The target is a DUF4142 domain-containing protein from Bradyrhizobium, and the sequence shown may be one domain of it. DUF marks a domain of unknown function.

Target sequence: MTIAGASAAPQGKASKHDQHFLVEAIQGDLSEVKVGQLAQQKAQSDQAKQFGKMLEQDHSDNLNQAQQLADAQGVQAPSEPNSEQKAIYDKLNGLPARNSMPPSRVAW

The site lies mostly on target helices, where greasy residues such as F21, F51, L55 and L92 sit among charged and polar ones such as E24, E32, Q47 and D58. Loop residues, including S45, R98 and W108, complete it. A binder here therefore has oily surface to cover and charges to answer.

The binder is a 70-residue miniprotein, changed a little at each step, always from the best version so far, called the reference. Every structure and every verdict on binding here is a structure prediction model's own estimate of the interface; nothing has been tested in the lab.

Starting binder: MLVYLFTINFFRRVRKTDNSDDVQDIIDKYEREIERAADDDDDDDGGSKLLRLAEEAPVALLIFLLINDP

This is the structural model for those sequences.
Amino acid sequence: MTIAGASAAPQGKASKHDQHFLVEAIQGDLSEVKVGQLAQQKAQSDQAKQFGKMLEQDHSDNLNQAQQLADAQGVQAPSEPNSEQKAIYDKLNGLPARNSMPPSRVAW
Amino acid sequence: MLVYLFTINFFRRVRKTDNSDDVQDIIDKYEREIERAADDDDDDDGGSKLLRLAEEAPVALLIFLLINDP
Repeated sequence: MTIAGASAAPQGKASKHDQHFLVEAIQGDLSEVKVGQLAQQKAQSDQAKQFGKMLEQDHSDNLNQAQQLADAQGVQAPSEPNSEQKAIYDKLNGLPARNSMPPSRVAW
Repeated sequence: MLVYLFTINFFRRVRKTDNSDDVQDIIDKYEREIERAADDDDDDDGGSKLLRLAEEAPVALLIFLLINDP
């Protein structure tokens, strides 16, 4: 799924955009893998567990490919999700799945 | 282009699994944004925006499924 979308044009701008795209792809893959794992652990229905498994597997494969490409291009790859992605993870981790129905909607 | 097709195909699978009004609304919102970003994919910002939307949409659907877990 990770695409080196810009052509390998000899222009510096294309190489900067390729690097930025690759970093973003790796960042997203890291987040999707963690969220998929969390969903598999927290979800009660088979449908939600299967969805989390699909998310983890697809993005783990993509992450490995993107990291190899980053190494080949000498690009520093992130090792953890960014702050927005961590907030999503924390929201999922804080969902009240263990209790009865809350009086209002769960975290927004 | 490949990110766009992957995401649209993913949405088709989700719609077949759960076609509630809330799931449909989430998918419709992201489809509109992804189509707009795909139209801009020739430019630098379009490609990055498309990638971010493709990463966020599955997470948003997962959040919804976890909240509405039967």

At the outset the model cannot settle on how this binder sits against the target, so no starting contact can be trusted.

The first step makes two mutations in binder helix 1, F10V and R13A. One trims a large aromatic side chain, the other removes a positive charge. Neither old residue has a dependable contact. How does F10V with R13A look for binding?

Prediction: poor; binding deteriorates, and the starting binder stays the reference. The new residues have no reliable placement either, so the contacts cannot explain the drop.

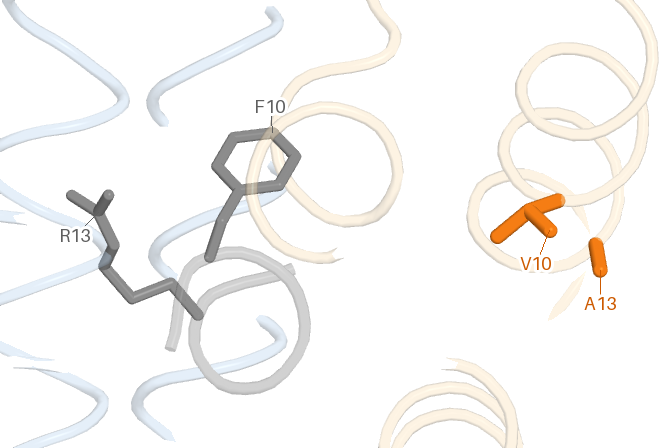
Close-up of F10V and R13A on the binder, old side chains gray and new ones orange, with the old binder laid onto the new pose; target residues would be blue, but none is close enough to be drawn. Only one of the repeated predictions is pictured each time, with dashes for its possible hydrogen bonds; a bond that most other predictions lack is treated as absent in the text.

The next step changes one loop residue of the binder, D18F, replacing a small negative side chain with a large aromatic one. D18 has no trustworthy contact beforehand. What does D18F do to the predicted strength of the complex?

Prediction: it strengthens it greatly, and D18F joins the reference. The model now finds a confident pose, with F18 against target residues Q47, Q50, F51 and M54. A likely reason is that an aromatic ring suits the oily F51 and M54 far better than a charge does.

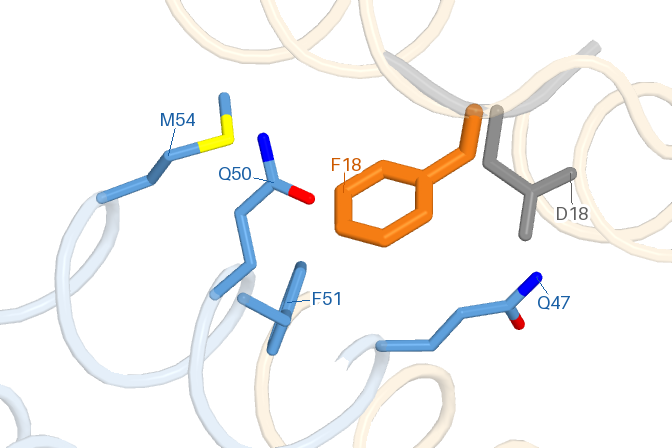
Close-up of D18F, with the old binder laid onto the new pose, near target residues Q47, Q50, F51 and M54.

Now two mutations in binder helix 3, E55Q and I67N. E55 hydrogen-bonds to target S31 and Q85, but its negative charge lies close to that of target E32. I67 has no steady contact. I'd be much obliged if you could tell me whether E55Q plus I67N improves the affinity of this binder for the target.

Prediction: no, affinity is steady, and neither mutation is kept. Q55 swaps its old bonds for one to the backbone of target E24 and rests on G28, while N67 just grazes M101. Relief from the like charges may be offset by the lost bonds.

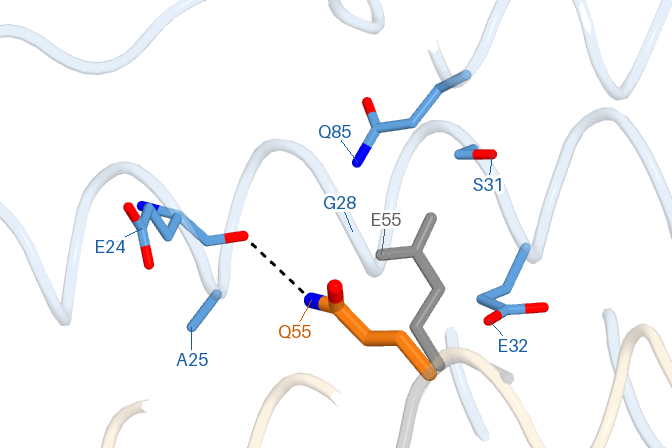
Close-up of E55Q near target residues E24, G28, S31, E32 and Q85.

E55Q returns in the next step, this time with F11L in helix 1 and P58N in helix 3. F11 touches nothing steadily; E55 is as before; P58 lies against target E32 and L55. Assess whether the F11L, E55Q, P58N variant is likely to gain or lose affinity for the target.

Prediction: likely to gain affinity, and all three enter the reference. Q55 keeps its bonds to S31 and Q85. N58 hydrogen-bonds to E32 and also touches F51 and L55, while L62 elsewhere on the binder reaches L92. L11 still has no contact. The polar N58 may suit the charged E32 better than proline does, though the three mutations are not separated.

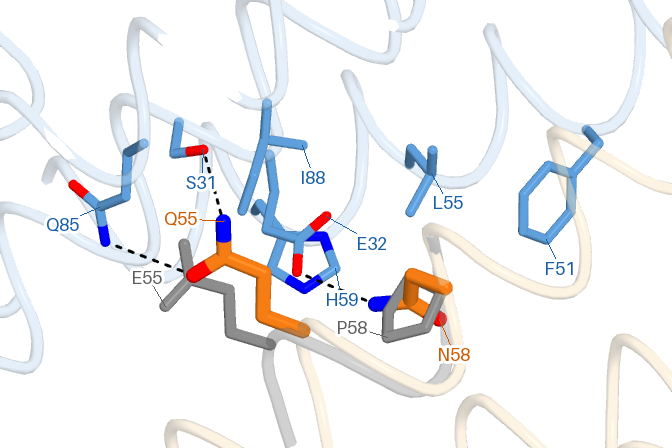
Close-up of E55Q and P58N near target residues S31, E32, F51, L55 and Q85.

Here I67N is tried alone in binder helix 3. I67 still has no steady target contact. How does I67N look for binding?

Prediction: unremarkable, with binding unchanged, so I67 stays. N67 finds no steady contact either, which fits a position where the side chain matters little.

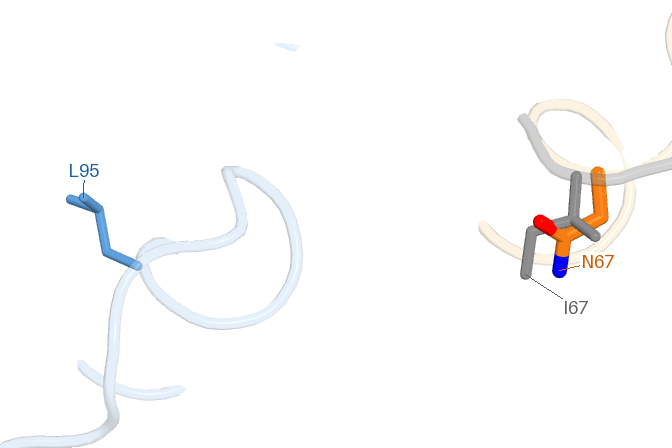
Close-up of I67N, with target residue L95 the nearest drawn.

The next step puts polar or charged groups at three greasy binder positions: F10N in helix 1, with I63R and L65E in helix 3. F10 now lies against target F51, M54, L55, D58 and H59; I63 covers L92; L65 covers A48 and F51. What do F10N, I63R and L65E together do to the predicted strength of the complex?

Prediction: they weaken it severely, and the reference stands. The confident pose is gone, so no new contacts can be read. Charged and polar side chains probably make poor partners for this oily surface, but which mutation does the most harm is unknown.

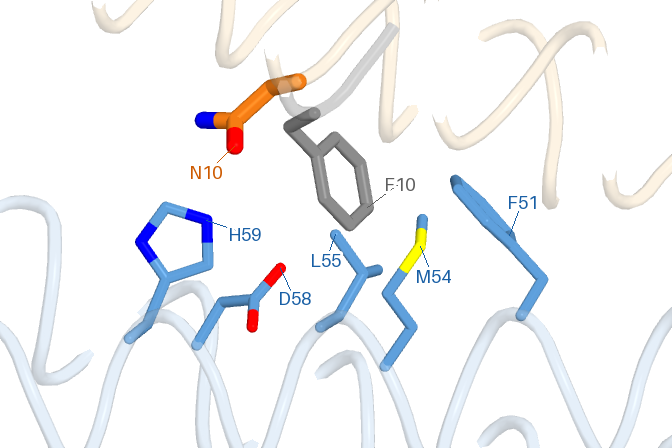
Close-up of F10N near target residues F51, M54, L55, D58 and H59.

Gentler swaps follow: F18L in the loop, with A54T and L61I in helix 3. F18 rests on target Q47, Q50 and F51; A54 only skims E32; L61 covers F51. I'd be much obliged if you could tell me whether F18L, A54T and L61I improve the affinity of this binder for the target.

Prediction: no, affinity is steady, and the reference is unchanged. L18 keeps Q47 and F51 but gives up Q50, T54 still skims E32, and I61 stays on F51. Binder D69 also meets Q44. Since L18 and I61 are both still hydrophobic, the cover over F51 probably survives.

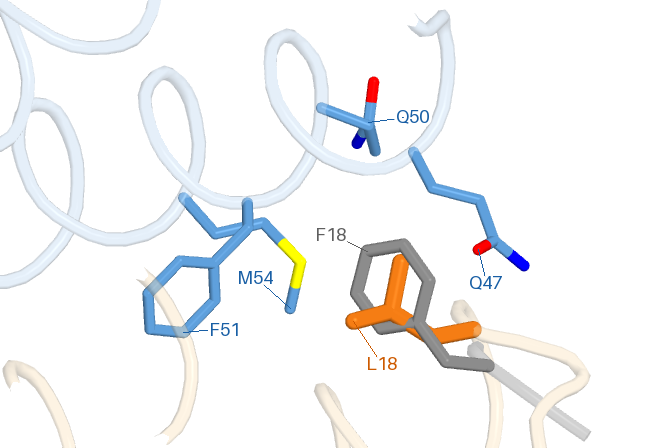
Close-up of F18L near target residues Q47, Q50, F51 and M54.

The next step combines F10L in helix 1 with S48N and L61K in helix 3. F10 holds its five target neighbours, S48 hydrogen-bonds to target E24, and L61 lies on F51. Assess whether the F10L, S48N, L61K variant is likely to gain or lose affinity for the target.

Prediction: likely to lose affinity, and by a wide margin; none is kept. The pose dissolves again, taking all three sets of contacts with it. A positive charge facing oily F51 is a plausible culprit, but the smaller L10 and the altered S48 cannot be cleared.

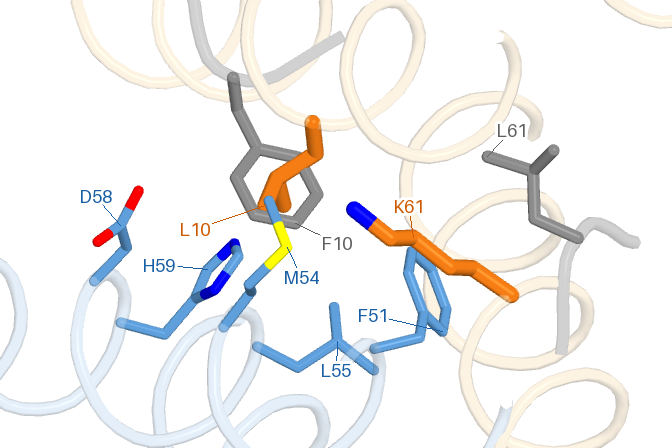
Close-up of F10L and L61K, with the variant laid onto the earlier design's pose, near target residues F51, M54, L55, D58 and H59.

F18L comes back beside L62I in helix 3 and D69S in the loop near the binder's end. F18 has its contacts with Q47, Q50 and F51; L62 covers target A39, F51 and L92; D69 rests on S45. How does F18L with L62I and D69S look for binding?

Prediction: unremarkable, with binding unchanged, so the reference keeps its old residues. L18 touches Q47 and F51 and gains a backbone hydrogen bond to Q47; I62 trades A39 for V35; S69 hydrogen-bonds to S45. Q55 loses its bond to S31. Similar greasy side chains probably do similar work here.

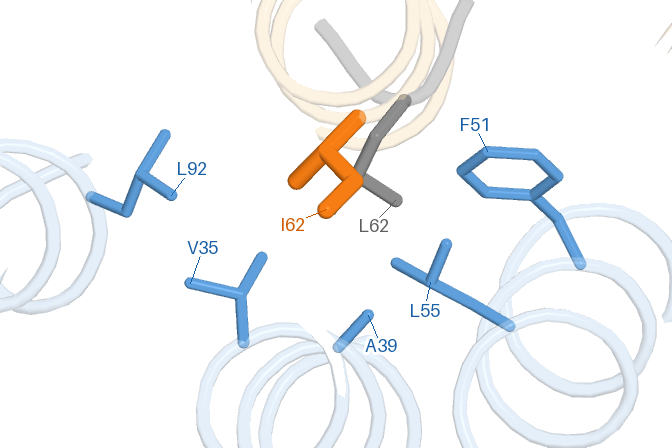
Close-up of L62I near target residues V35, A39, F51 and L92.

Three mutations now fall near the binder's end: L66M and I67N in helix 3, D69P in the loop. L66 touches target A43, I67 nothing steady, and D69 S45. What do L66M, I67N and D69P do to the predicted strength of the complex?

Prediction: they strengthen it, and all three are carried forward. M66 now rests on L95, P69 only brushes S45, and N67 remains without a contact. Elsewhere F18 adds M54, and the backbone of L65 bonds to S45. I67N was neutral alone, so L66M or D69P is the likelier source, perhaps through methionine's hydrophobic contact with L95.

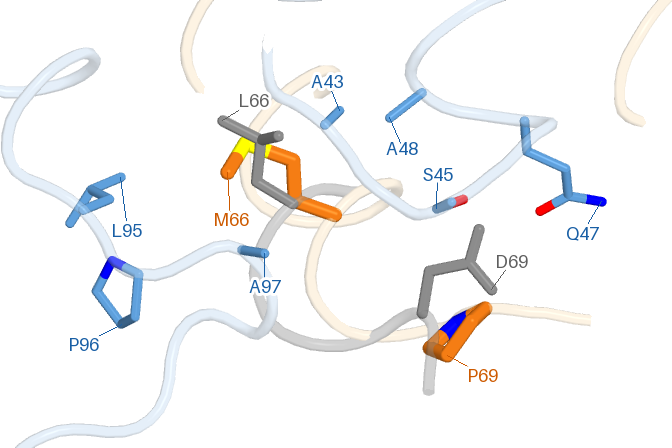
Close-up of L66M and D69P near target residues A43, S45 and L95.

Helix 1 is next, with L2F and F10A, alongside D44A in a loop. L2 has no steady contact, F10 covers its usual five target residues, and D44 makes a backbone hydrogen bond to target H17. I'd be much obliged if you could tell me whether L2F, F10A and D44A improve the affinity of this binder for the target.

Prediction: no, affinity drops, and the reference stays put. F2 touches nothing steadily and A10 loses every contact F10 had. A44 keeps the backbone bond, and V59 gains I88. Alanine is probably too small to fill the space of the aromatic ring, though the other two mutations may contribute.

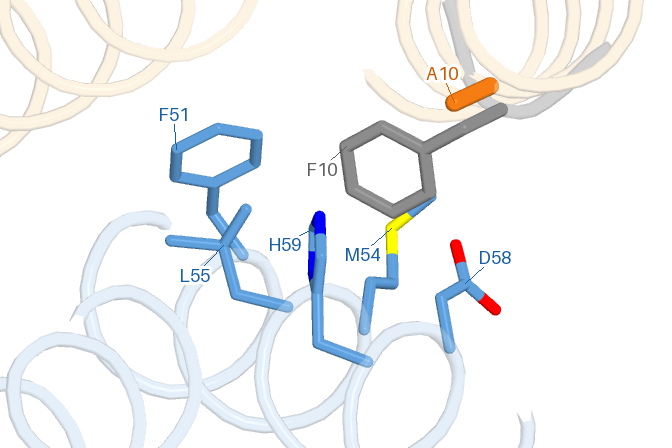
Close-up of F10A near target residues F51, M54, L55, D58 and H59.

Two of the next mutations keep a positive charge, R13K in helix 1 and R52K in helix 3; the third, L51F in helix 3, enlarges a greasy side chain. R13 forms a salt bridge with target D58 and touches M54. L51 lies on F21, E24 and A25, and R52 has no steady contact. Assess whether the R13K, L51F, R52K variant is likely to gain or lose affinity for the target.

Prediction: likely to gain affinity, and all three join the reference. K13 keeps its salt bridge but leaves M54, F51 on the binder touches the same three residues as before, and K52 forms a salt bridge with E84. Elsewhere Q55 reaches I88, I63 reaches V106, and the M66 backbone bonds to R98, while S48 loses its bond to E24. The new pairing of opposite charges at E84 may help, but no mutation is isolated.

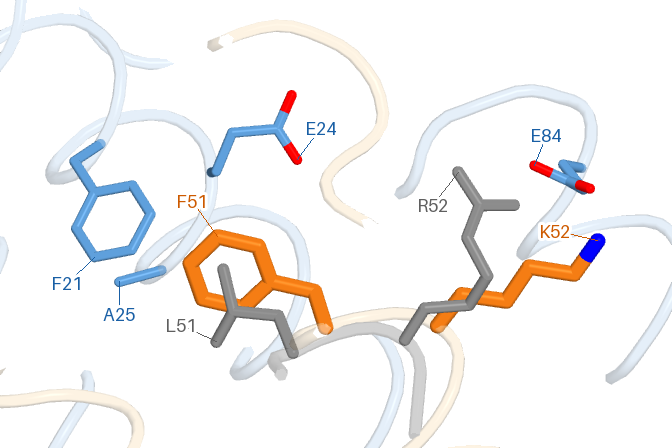
Close-up of L51F and R52K near target residues F21, E24, A25 and E84.

A single small change follows, A54S in helix 3. A54 only skims target E32. How does A54S look for binding?

Prediction: unremarkable, with binding unchanged, and A54 is retained. S54 skims E32 just as lightly, so the added hydroxyl seems to find no useful partner.

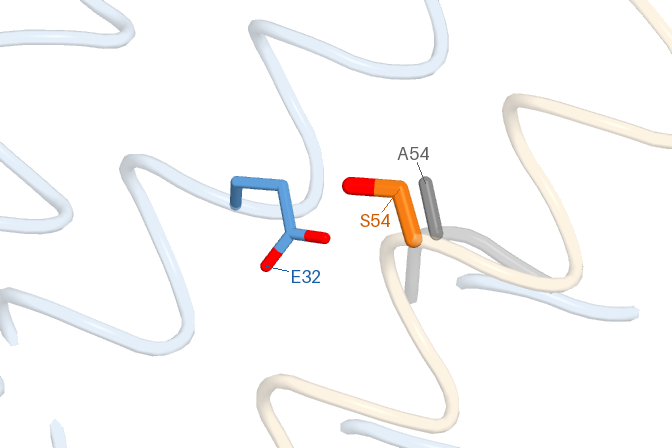
Close-up of A54S near target residue E32.

The next step turns to helix 2 with A38E, adding a negative charge at a position that has no steady target contact. What does A38E do to the predicted strength of the complex?

Prediction: nothing notable, and A38 remains. E38 has no contact either, so its charge probably has little to act on. The M66 backbone bond to R98 disappears, without a visible cost.

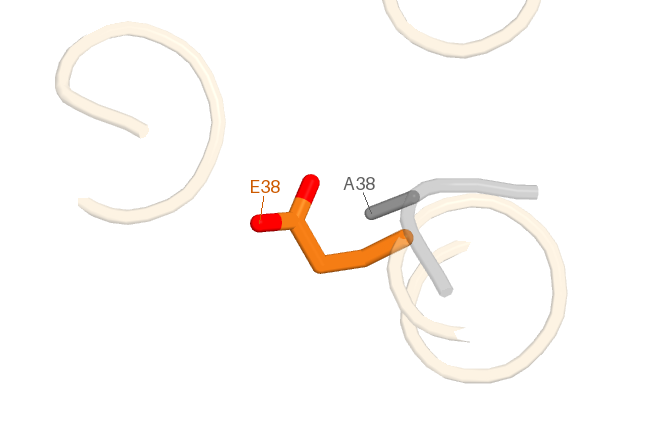
Close-up of A38E, where no target residue is close enough to be drawn.

Now L2A in helix 1 is paired with F51L in helix 3, which restores the original leucine. L2 touches target S7, and F51 of the binder lies on F21, E24 and A25. I'd be much obliged if you could tell me whether L2A plus F51L improves the affinity of this binder for the target.

Prediction: yes, affinity improves, and both mutations enter the reference. A2 touches nothing steadily, L51 covers the same three residues, and S48 regains its hydrogen bond to E24. That bond may contribute, but the contacts do not show which mutation matters.

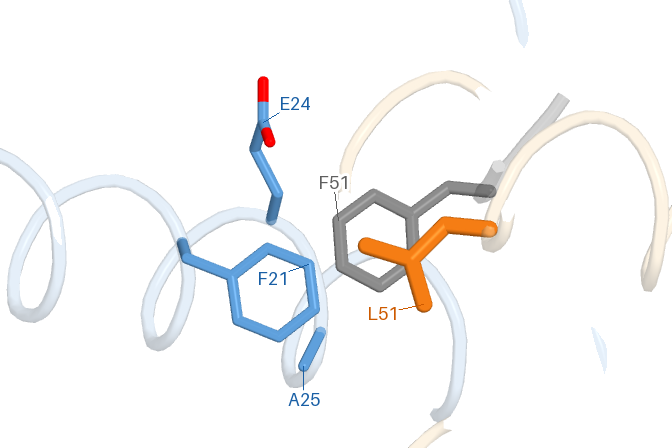
Close-up of F51L near target residues F21, E24 and A25.

A38E and A54S reappear, joined by V59I in helix 3. A38 has no steady contact, while A54 skims E32 and V59 skims I88. Assess whether the A38E, A54S, V59I variant is likely to gain or lose affinity for the target.

Prediction: likely to lose affinity, so the reference is kept. Yet I59 sits more fully on V35 and I88, D44 touches H17, and Q55 bonds to Q85; E38 and S54 behave as before. A38E and A54S were each neutral alone in the previous reference, so suspicion falls on V59I, but the contacts do not explain the loss.

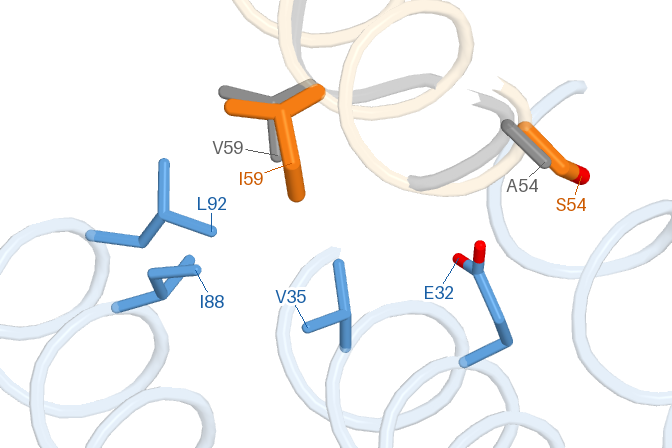
Close-up of V59I and A54S near target residues E32, V35 and I88.

The best design overall is thus the reference set by L2A and F51L, predicted to bind far better than the starting binder.

Final binder: MAVYLFTINFLRKVRKTFNSDDVQDIIDKYEREIERAADDDDDDDGGSKLLKLAQEANVALLIFLMNNPP

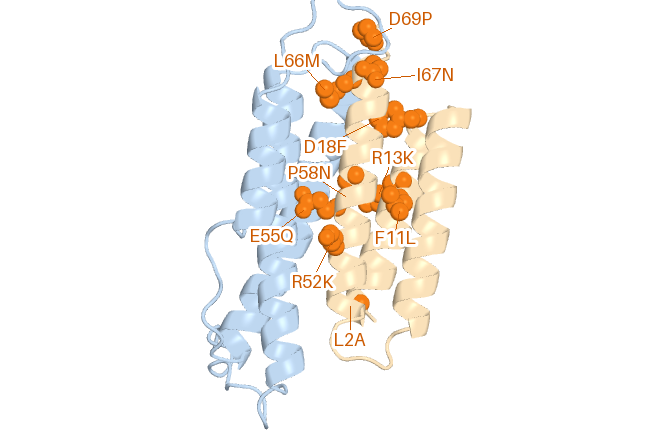
The whole final complex, target pale blue and binder pale orange, with the side chains that differ from the start shown as orange spheres.

What does this target want, as far as the predictions go? Above all, a greasy patch over target F51 and its neighbours. Binder position 10 favors phenylalanine: the variants with V, N, L or A there all fall, though always with other mutations alongside. Position 18 wants a hydrophobic side chain in place of aspartate; phenylalanine brings the large gain, and leucine roughly holds level in mixed variants. Positions 61 and 62 accept leucine or isoleucine, and 51 accepts leucine or phenylalanine. Lysine at 61, arginine at 63 and glutamate at 65 appear only in variants that collapse, so charges facing this patch are best avoided.

Around the patch, polarity should match the target. Lysines at 13 and 52 answer D58 and E84, while Q55 and N58 offer hydrogen bonds near E32 without adding a negative charge. S48 can bond to E24. Near the end of the binder, M66, N67 and P69 sit in the best design, touching the target's R98, A107, W108 and S45 between them, but their separate value is mostly unresolved. Positions 38 and 54 tolerate the small changes tried alone, so they offer little to gain. Valine at 59 is the cautious choice, since more contact there does not bring a better prediction.